# Tuning a helical minibinder against an Alcanivorax DUF4377 protein

The target is a DUF4377 domain-containing protein from Alcanivorax, and the sequence here may cover just one domain. The site is a patch of beta strands and neighboring loops, which an 83-residue minibinder meets with two helices.

Target sequence: MLLLLTACSEPQPEGELLYVAPYTSACIGAGPMDCMRVRHSETENYQLFYNTIEGFQFEQGFRYTLRVAVSEVENPPADGSALRYRLLEVVNREAVGP

Starting binder: LLPYLLRIRRMMIQARQNIQQEVLNQAQEEMERAREEGGEEEAAEIERRADELQEELVRIFGIQTKSMDIIILTVLIIEILNQ

Folding the sequences together gives this model.
Amino acid sequence: MLLLLTACSEPQPEGELLYVAPYTSACIGAGPMDCMRVRHSETENYQLFYNTIEGFQFEQGFRYTLRVAVSEVENPPADGSALRYRLLEVVNREAVGP
Amino acid sequence: LLPYLLRIRRMMIQARQNIQQEVLNQAQEEMERAREEGGEEEAAEIERRADELQEELVRIFGIQTKSMDIIILTVLIIEILNQ
């Protein structure tokens, strides 16, 4: 009952929010690919996203707000991705019109 | 020699990604200004041109990536064959 200390050590909300633009950009990682454009807040510019989000099937023409789990890749190679993204929830999926 | 080439490879990849990010940043800023003036058609044109530039950059960067990978593979094979 007296775990008001949980306010200081309360579990963080599950995952992080990603805002995904409705269209991809051509980009180059290890080779040519299509990059989603993502941002971590609605006040930021979009950034090219060279990773994948496990469990998420991107559809052109929809603006997404996703909640994702972010973890570090075990023993990442020096030139490899250090982060892994996994879909927890599609918070919003909005068709962008005409 | 090989560690140095791998470092150069990483630097080239990062430089290319920075270039493409800057293209996106500039396009987004220009689109925002165009929309503030009520120019949605202008904003759409800016986006189309940026997309075309990104596609061209991918073609150019793809050629450079293949060349560097060939050099690195060659050096690796030589080092293996030397002992």

On the target, the site includes the Ser25 to Ile28 strand, Arg37 on another strand, and loops carrying Gly29, Asn45 to Tyr50, and Asp79. All structures and binding outcomes below are computational estimates, and none has been measured. Each design is built on and compared with the current lead, initially the starting binder.

## Helix 1 and the target's Tyr46 loop

With binder asparagine 25 to tyrosine, the design is predicted to grip the target about the same. Asn25 only grazes target Asn45 and Tyr46, and the larger ring merely brushes Asn45. Nearby contacts shuffle a little, but this position looks peripheral. The lead stays.

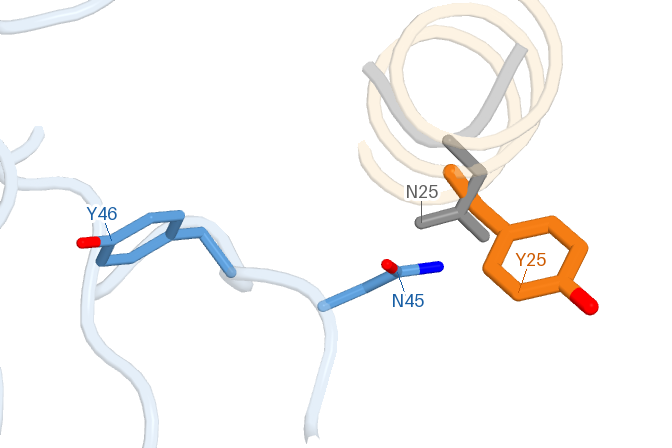
Binder asparagine 25 to tyrosine beside target Asn45 and Tyr46, with the old side chain gray, the new one orange and target residues blue. In every panel, a dashed line is a polar contact in that particular model; the text counts only contacts that most of the models share.

What binder glutamine 28 to glycine plus aspartate 51 to valine does, basically, is reduce predicted binding sharply. Gln28 normally rests against target Asn45 and Tyr46 and hydrogen bonds to the Tyr46 backbone, while Asp51 on helix 2 forms a salt bridge with target Arg37. Neither replacement can make those polar contacts, and glycine may also loosen the helix. No reliable pose emerges, so the blame can't be divided.

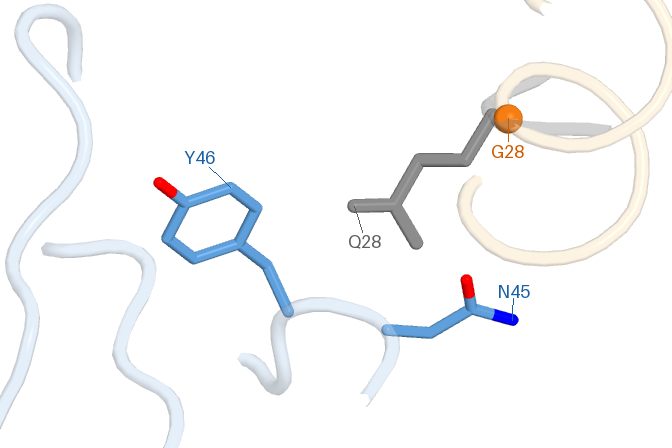
Binder glutamine 28 to glycine, laid onto the lead's pose, near target Asn45 and Tyr46.

Swapping binder glutamine 21 to leucine and aspartate 51 to glutamine is expected to leave a much weaker binder. Gln21 lies against target Gln47 and hydrogen bonds to the backbone at Tyr46 and Leu48. Leucine has no side-chain donor or acceptor to offer that exposed backbone, and Gln51 lacks the charge for a salt bridge. The placement is uncertain, and either loss could matter.

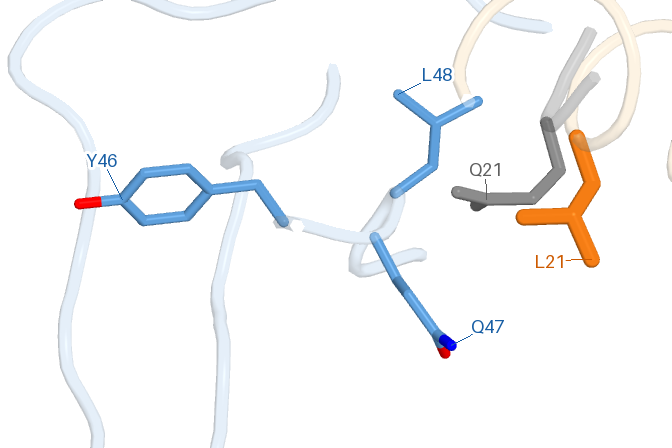
Binder glutamine 21 to leucine with target Tyr46, Gln47 and Leu48.

## Both helices along the target's Ala26 strand

Relative to the current lead, binder glutamine 17 to tryptophan, glutamine 20 to threonine and asparagine 25 to leucine seem to strongly disfavor the modelled complex. Gln17 sits against target Tyr50, and Gln20 hydrogen bonds to the target backbone at Ala26 and Ile28. Threonine may be too short to reach and tryptophan too bulky to fit, though without a dependable pose both are guesses.

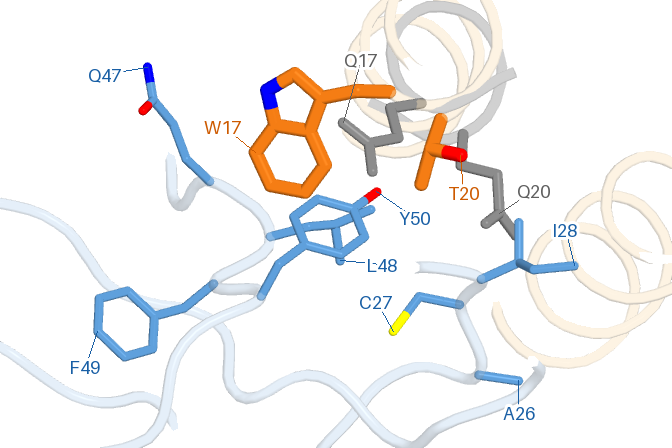
Binder glutamine 17 to tryptophan and glutamine 20 to threonine, laid onto the lead's pose, near target Ala26 to Ile28 and Tyr50.

With binder glutamine 54 to phenylalanine, predicted binding holds steady. This helix 2 position goes from skimming target Ala26 and Leu48 to packing against Ser25 and Ala26. Meanwhile binder Gln20 trades its bond to the target's Ala26 backbone for one to Tyr50. The changes may cancel, and the mutation isn't kept.

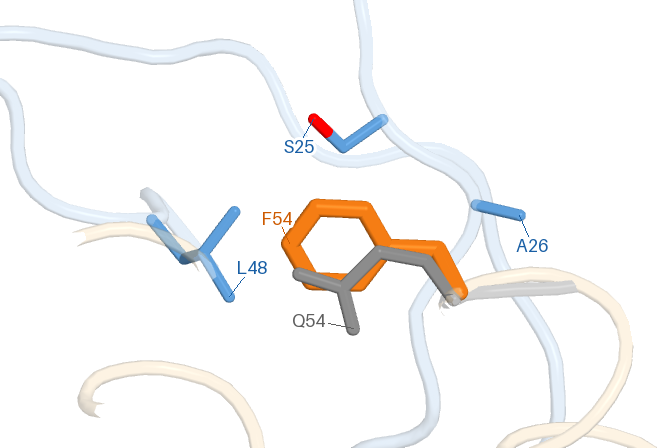
Binder glutamine 54 to phenylalanine beside target Ser25, Ala26 and Leu48.

If we introduce binder glutamine 20 to isoleucine, leucine 24 to tyrosine and glutamate 47 to tryptophan, the prediction is much looser binding. Tyr24 looks good locally: it keeps leucine's packing on target Arg37 and Tyr46 to Leu48, and adds hydrogen bonds to Arg37 and the Tyr46 backbone. But Ile20 gives up the bonds to the target strand, Trp47 drops the salt bridge to target Arg37, and binder Gln21 loses its hold on the loop. Those losses probably outweigh the new contacts.

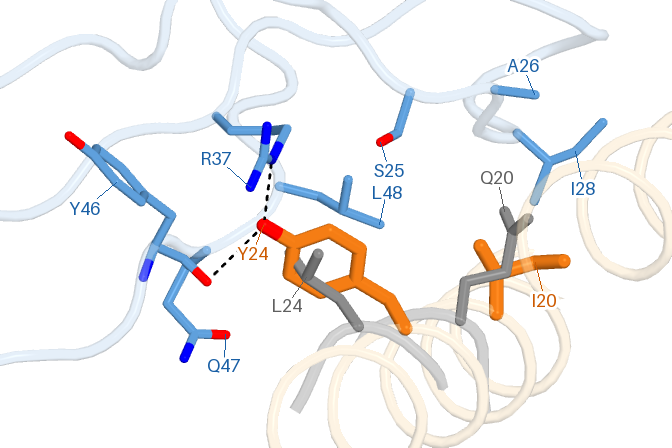
Binder leucine 24 to tyrosine and glutamine 20 to isoleucine among target Ala26, Ile28, Arg37 and Tyr46 to Leu48.

## The target's Asp79 loop and the length of the binding face

With binder arginine 9 to histidine, glutamine 21 to tyrosine and glutamine 28 to methionine, the modelled grip is far worse. Mostly neutral histidine is a poor substitute in the salt bridge to target Asp79, and both amides that bond to the target's Tyr46 loop are gone. The binder finds no convincing placement, and no single culprit stands out.

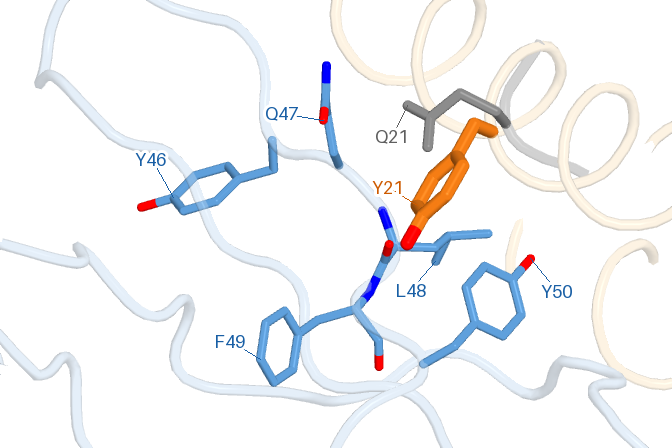
Binder glutamine 21 to tyrosine, laid onto the lead's pose, beside target Tyr46 to Tyr50.

What binder glutamine 20 to leucine plus aspartate 51 to isoleucine does is reduce predicted binding. Leu20 leans on target Cys27 but cannot replace the backbone hydrogen bonds, and Ile51 makes no lasting contact where aspartate paired with target Arg37. A new bond from binder Gln54 to target Ser25 apparently doesn't cover the cost.

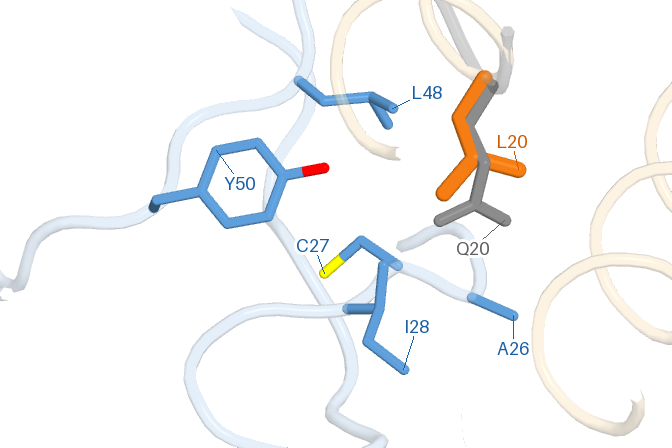
Binder glutamine 20 to leucine near target Ala26, Cys27 and Ile28.

Swapping binder arginine 10 to phenylalanine and glutamate 55 to glutamine should leave an equally good binder, by prediction. Arg10 rests on target Asp79, whereas Phe10 just brushes Ala78. Binder position 55 skims target Ala26 either way. Both positions appear to contribute little, and the starting binder remains the lead.

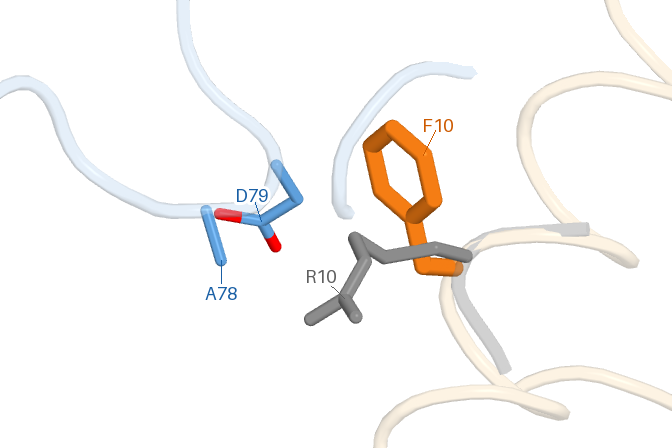
Binder arginine 10 to phenylalanine beside target Ala78 and Asp79.

## The binding face from target Gly29 to Tyr46

Relative to the current lead, binder glutamine 17 to methionine, glutamine 28 to leucine and glutamate 29 to lysine seem to favor the computed complex. Met17 keeps the packing on target Tyr50, a reasonable partner for a flexible, nonpolar side chain. Leu28 still rests on target Tyr46 but loses the backbone bond, and Lys29 has no stable contact where glutamate grazed target Asn45. Binder Arg16 gains a bond to the target's Gly29 backbone. The credit can't be assigned from this design, and all three mutations go into the new lead.

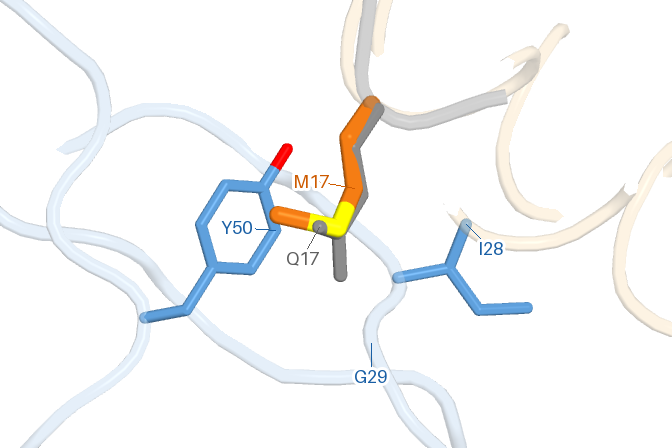
Binder glutamine 17 to methionine with target Ile28, Gly29 and Tyr50.

With binder leucine 28 to isoleucine, predicted binding holds steady. The beta-branched side chain makes only glancing contact with target Tyr46, which suggests leucine's packing there is worth little. The lead keeps leucine.

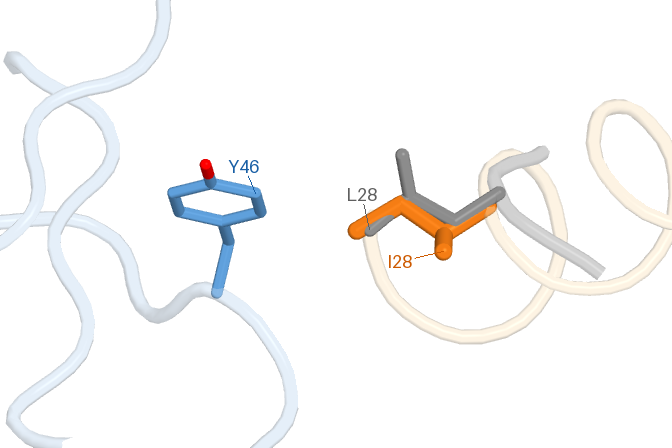
Binder leucine 28 to isoleucine beside target Tyr46.

If we introduce binder leucine 28 to lysine and valine 58 to methionine, we see far looser binding in the model. Val58 on helix 2 nestles against target Ala26, Cys27, Ile28 and Pro32, where a longer side chain may not fit. Lysine also puts a charge where leucine meets target Tyr46. With no trustworthy pose, either could be responsible.

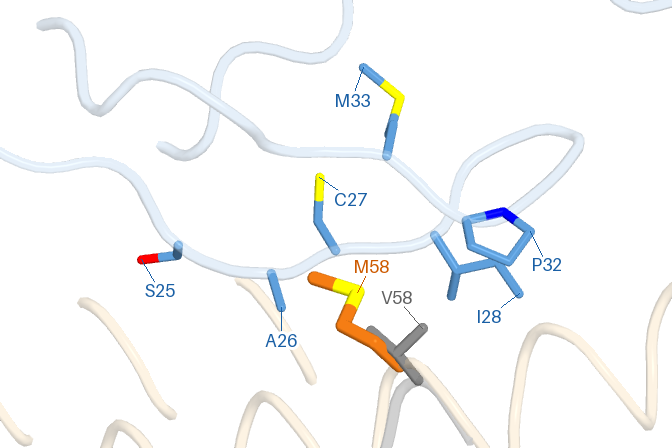
Binder valine 58 to methionine, laid onto the lead's pose, near target Ala26 to Ile28 and Pro32.

With binder arginine 16 to methionine and glutamine 20 to glutamate, the design is predicted to grip much worse. In the lead, Arg16 bonds to the target backbone at Gly29, and Gln20 does so at Ile28 while lying on Cys27. Glutamate has glutamine's shape but, when charged, cannot donate a hydrogen bond, and methionine can't either. Losing these donors is a plausible cause, although the pose is unresolved.

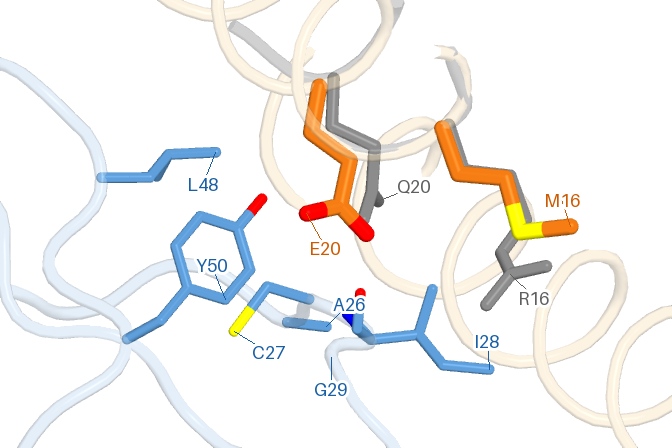
Binder glutamine 20 to glutamate and arginine 16 to methionine, laid onto the lead's pose, near target Ala26 to Gly29.

What binder leucine 24 to valine does, basically, is reduce predicted binding. Leucine spans target Arg37 and Leu48, while the shorter valine reaches only Leu48. Binder Gln21 also loses its bond to the target's Tyr46 backbone, and binder Asp51 its salt bridge. Leucine's reach seems to help seat this whole region, so it stays.

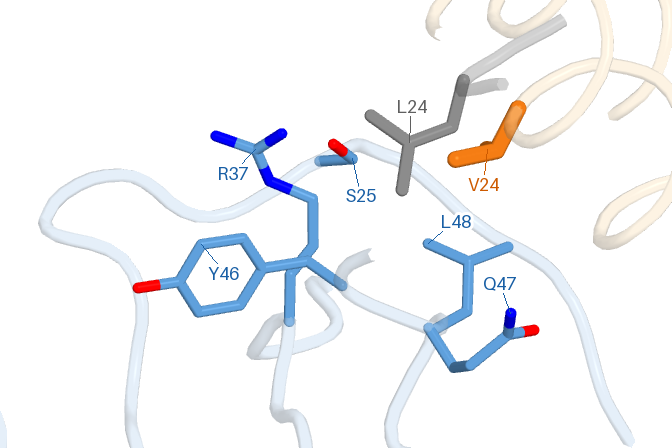
Binder leucine 24 to valine among target Arg37 and Tyr46 to Leu48.

Swapping binder leucine 28 to glutamine, the starting residue, is expected to leave a stronger binder. Glutamine keeps the packing on target Tyr46 and restores the hydrogen bond to its backbone, which neither leucine nor isoleucine can make. So the earlier gain probably came despite Leu28. The salt bridge from binder Asp51 to target Arg37 disappears here, suggesting it is dispensable. This becomes the lead, carrying Met17 and Lys29.

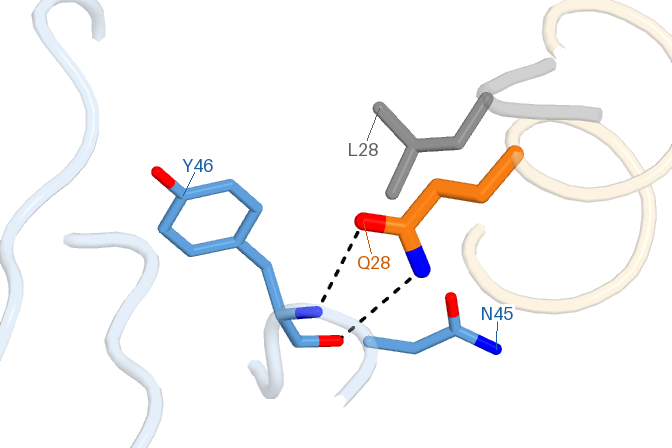
Binder leucine 28 to glutamine beside target Asn45 and Tyr46.

## Around the target's Ile28 and Tyr50

Relative to the current lead, binder methionine 17 to glutamine seems to strongly disfavor the predicted complex. Met17 now touches target Gly29, Tyr50 and Asp79, and glutamine keeps only Tyr50. Binder Ile13 also comes away from target Gly29, Ala30 and Asp79, although binder Arg9 regains its salt bridge. In this setting, methionine appears to hold a nonpolar patch together, and it is retained.

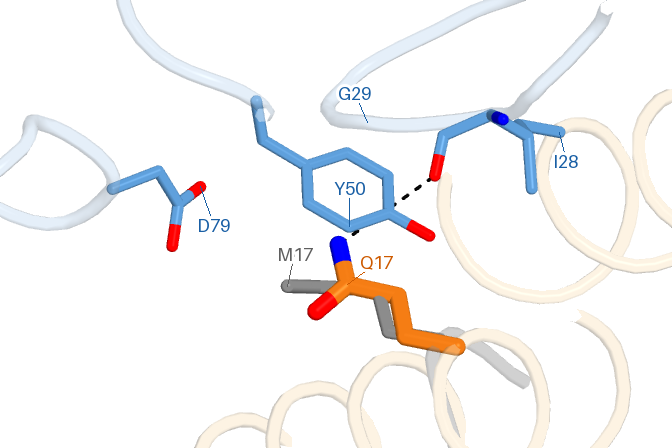
Binder methionine 17 to glutamine with target Ile28, Gly29, Tyr50 and Asp79.

With binder methionine 17 to glutamine and threonine 65 to isoleucine together, predicted binding improves. Thr65 on helix 2 only skims target Ile28 and Ala30, whereas isoleucine packs against Ile28. Gln17 now packs on target Ile28 as well as Tyr50, and bonds to the Ile28 backbone. Binder Gln20 regains its bond to target Ala26, and binder Gln28 adds one to target Asn45.

Since the glutamine mutation alone fares badly, Ile65 is what makes the difference. It plausibly steadies the target's Ile28 so that the amides can engage the strand. Both mutations enter the new lead.

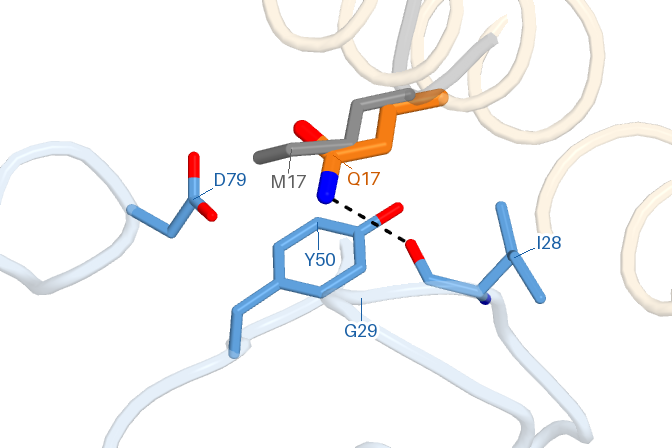
Binder methionine 17 to glutamine, in the design carrying Ile65, with target Ile28, Gly29, Tyr50 and Asp79.

If we introduce binder glutamine 20 to methionine and glutamine 21 to valine, the prediction is far looser binding. These amides bond to the target backbone on either side of helix 1, Gln20 at Ala26 and Ile28, and Gln21 at Tyr46 and Leu48. Nonpolar replacements would leave those groups without their binder partners, which may be why no credible pose appears. The lead keeps both glutamines.

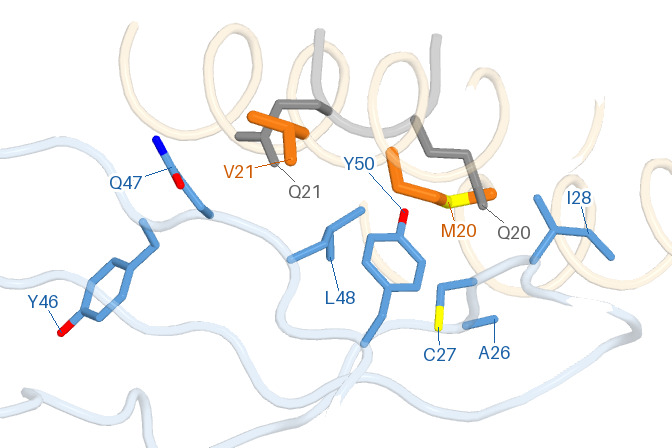
Binder glutamine 20 to methionine and glutamine 21 to valine, laid onto the lead's pose, between target Ala26 to Ile28 and Tyr46 to Leu48.

## What this target wants

The best design overall is the lead carrying Ile65. It has a confidently modelled interface and is predicted to bind far better than the starting binder, from which it differs only by glutamate 29 to lysine and threonine 65 to isoleucine. Lys29 shows no steady target contact, so its contribution is unclear.

Best binder: LLPYLLRIRRMMIQARQNIQQEVLNQAQKEMERAREEGGEEEAAEIERRADELQEELVRIFGIQIKSMDIIILTVLIIEILNQ

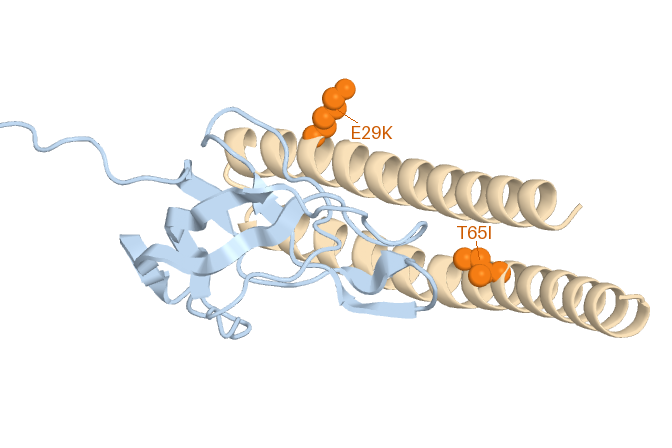
The whole final complex, with the target pale blue, the binder pale orange and side chains that differ from the start as orange spheres.

The predictions favor a row of helix 1 amides that bond to exposed target backbone: binder Gln20 to the Ala26 strand, and Gln21 and Gln28 to the Tyr46 loop. Every design replacing Gln20 or Gln21 fares worse, though always alongside other mutations. Binder position 17 depends on its surroundings, with methionine favored when Thr65 is present and glutamine working well with Ile65.

They also favor well-fitted nonpolar packing: binder Leu24 reaching target Arg37 and Leu48, Val58 against target Ala26, Cys27 and Pro32, and Phe61 and Ile65 on target Ile28. Binder Arg9 and Glu47 pair with target Asp79 and Arg37, though neither is tested alone.

The predictions argue against trading the amides at binder positions 20, 21 and 28 for nonpolar groups, shortening Leu24, and, more tentatively, enlarging Val58. Aromatic rings at peripheral binder positions 10, 25 and 54 bring no predicted gain.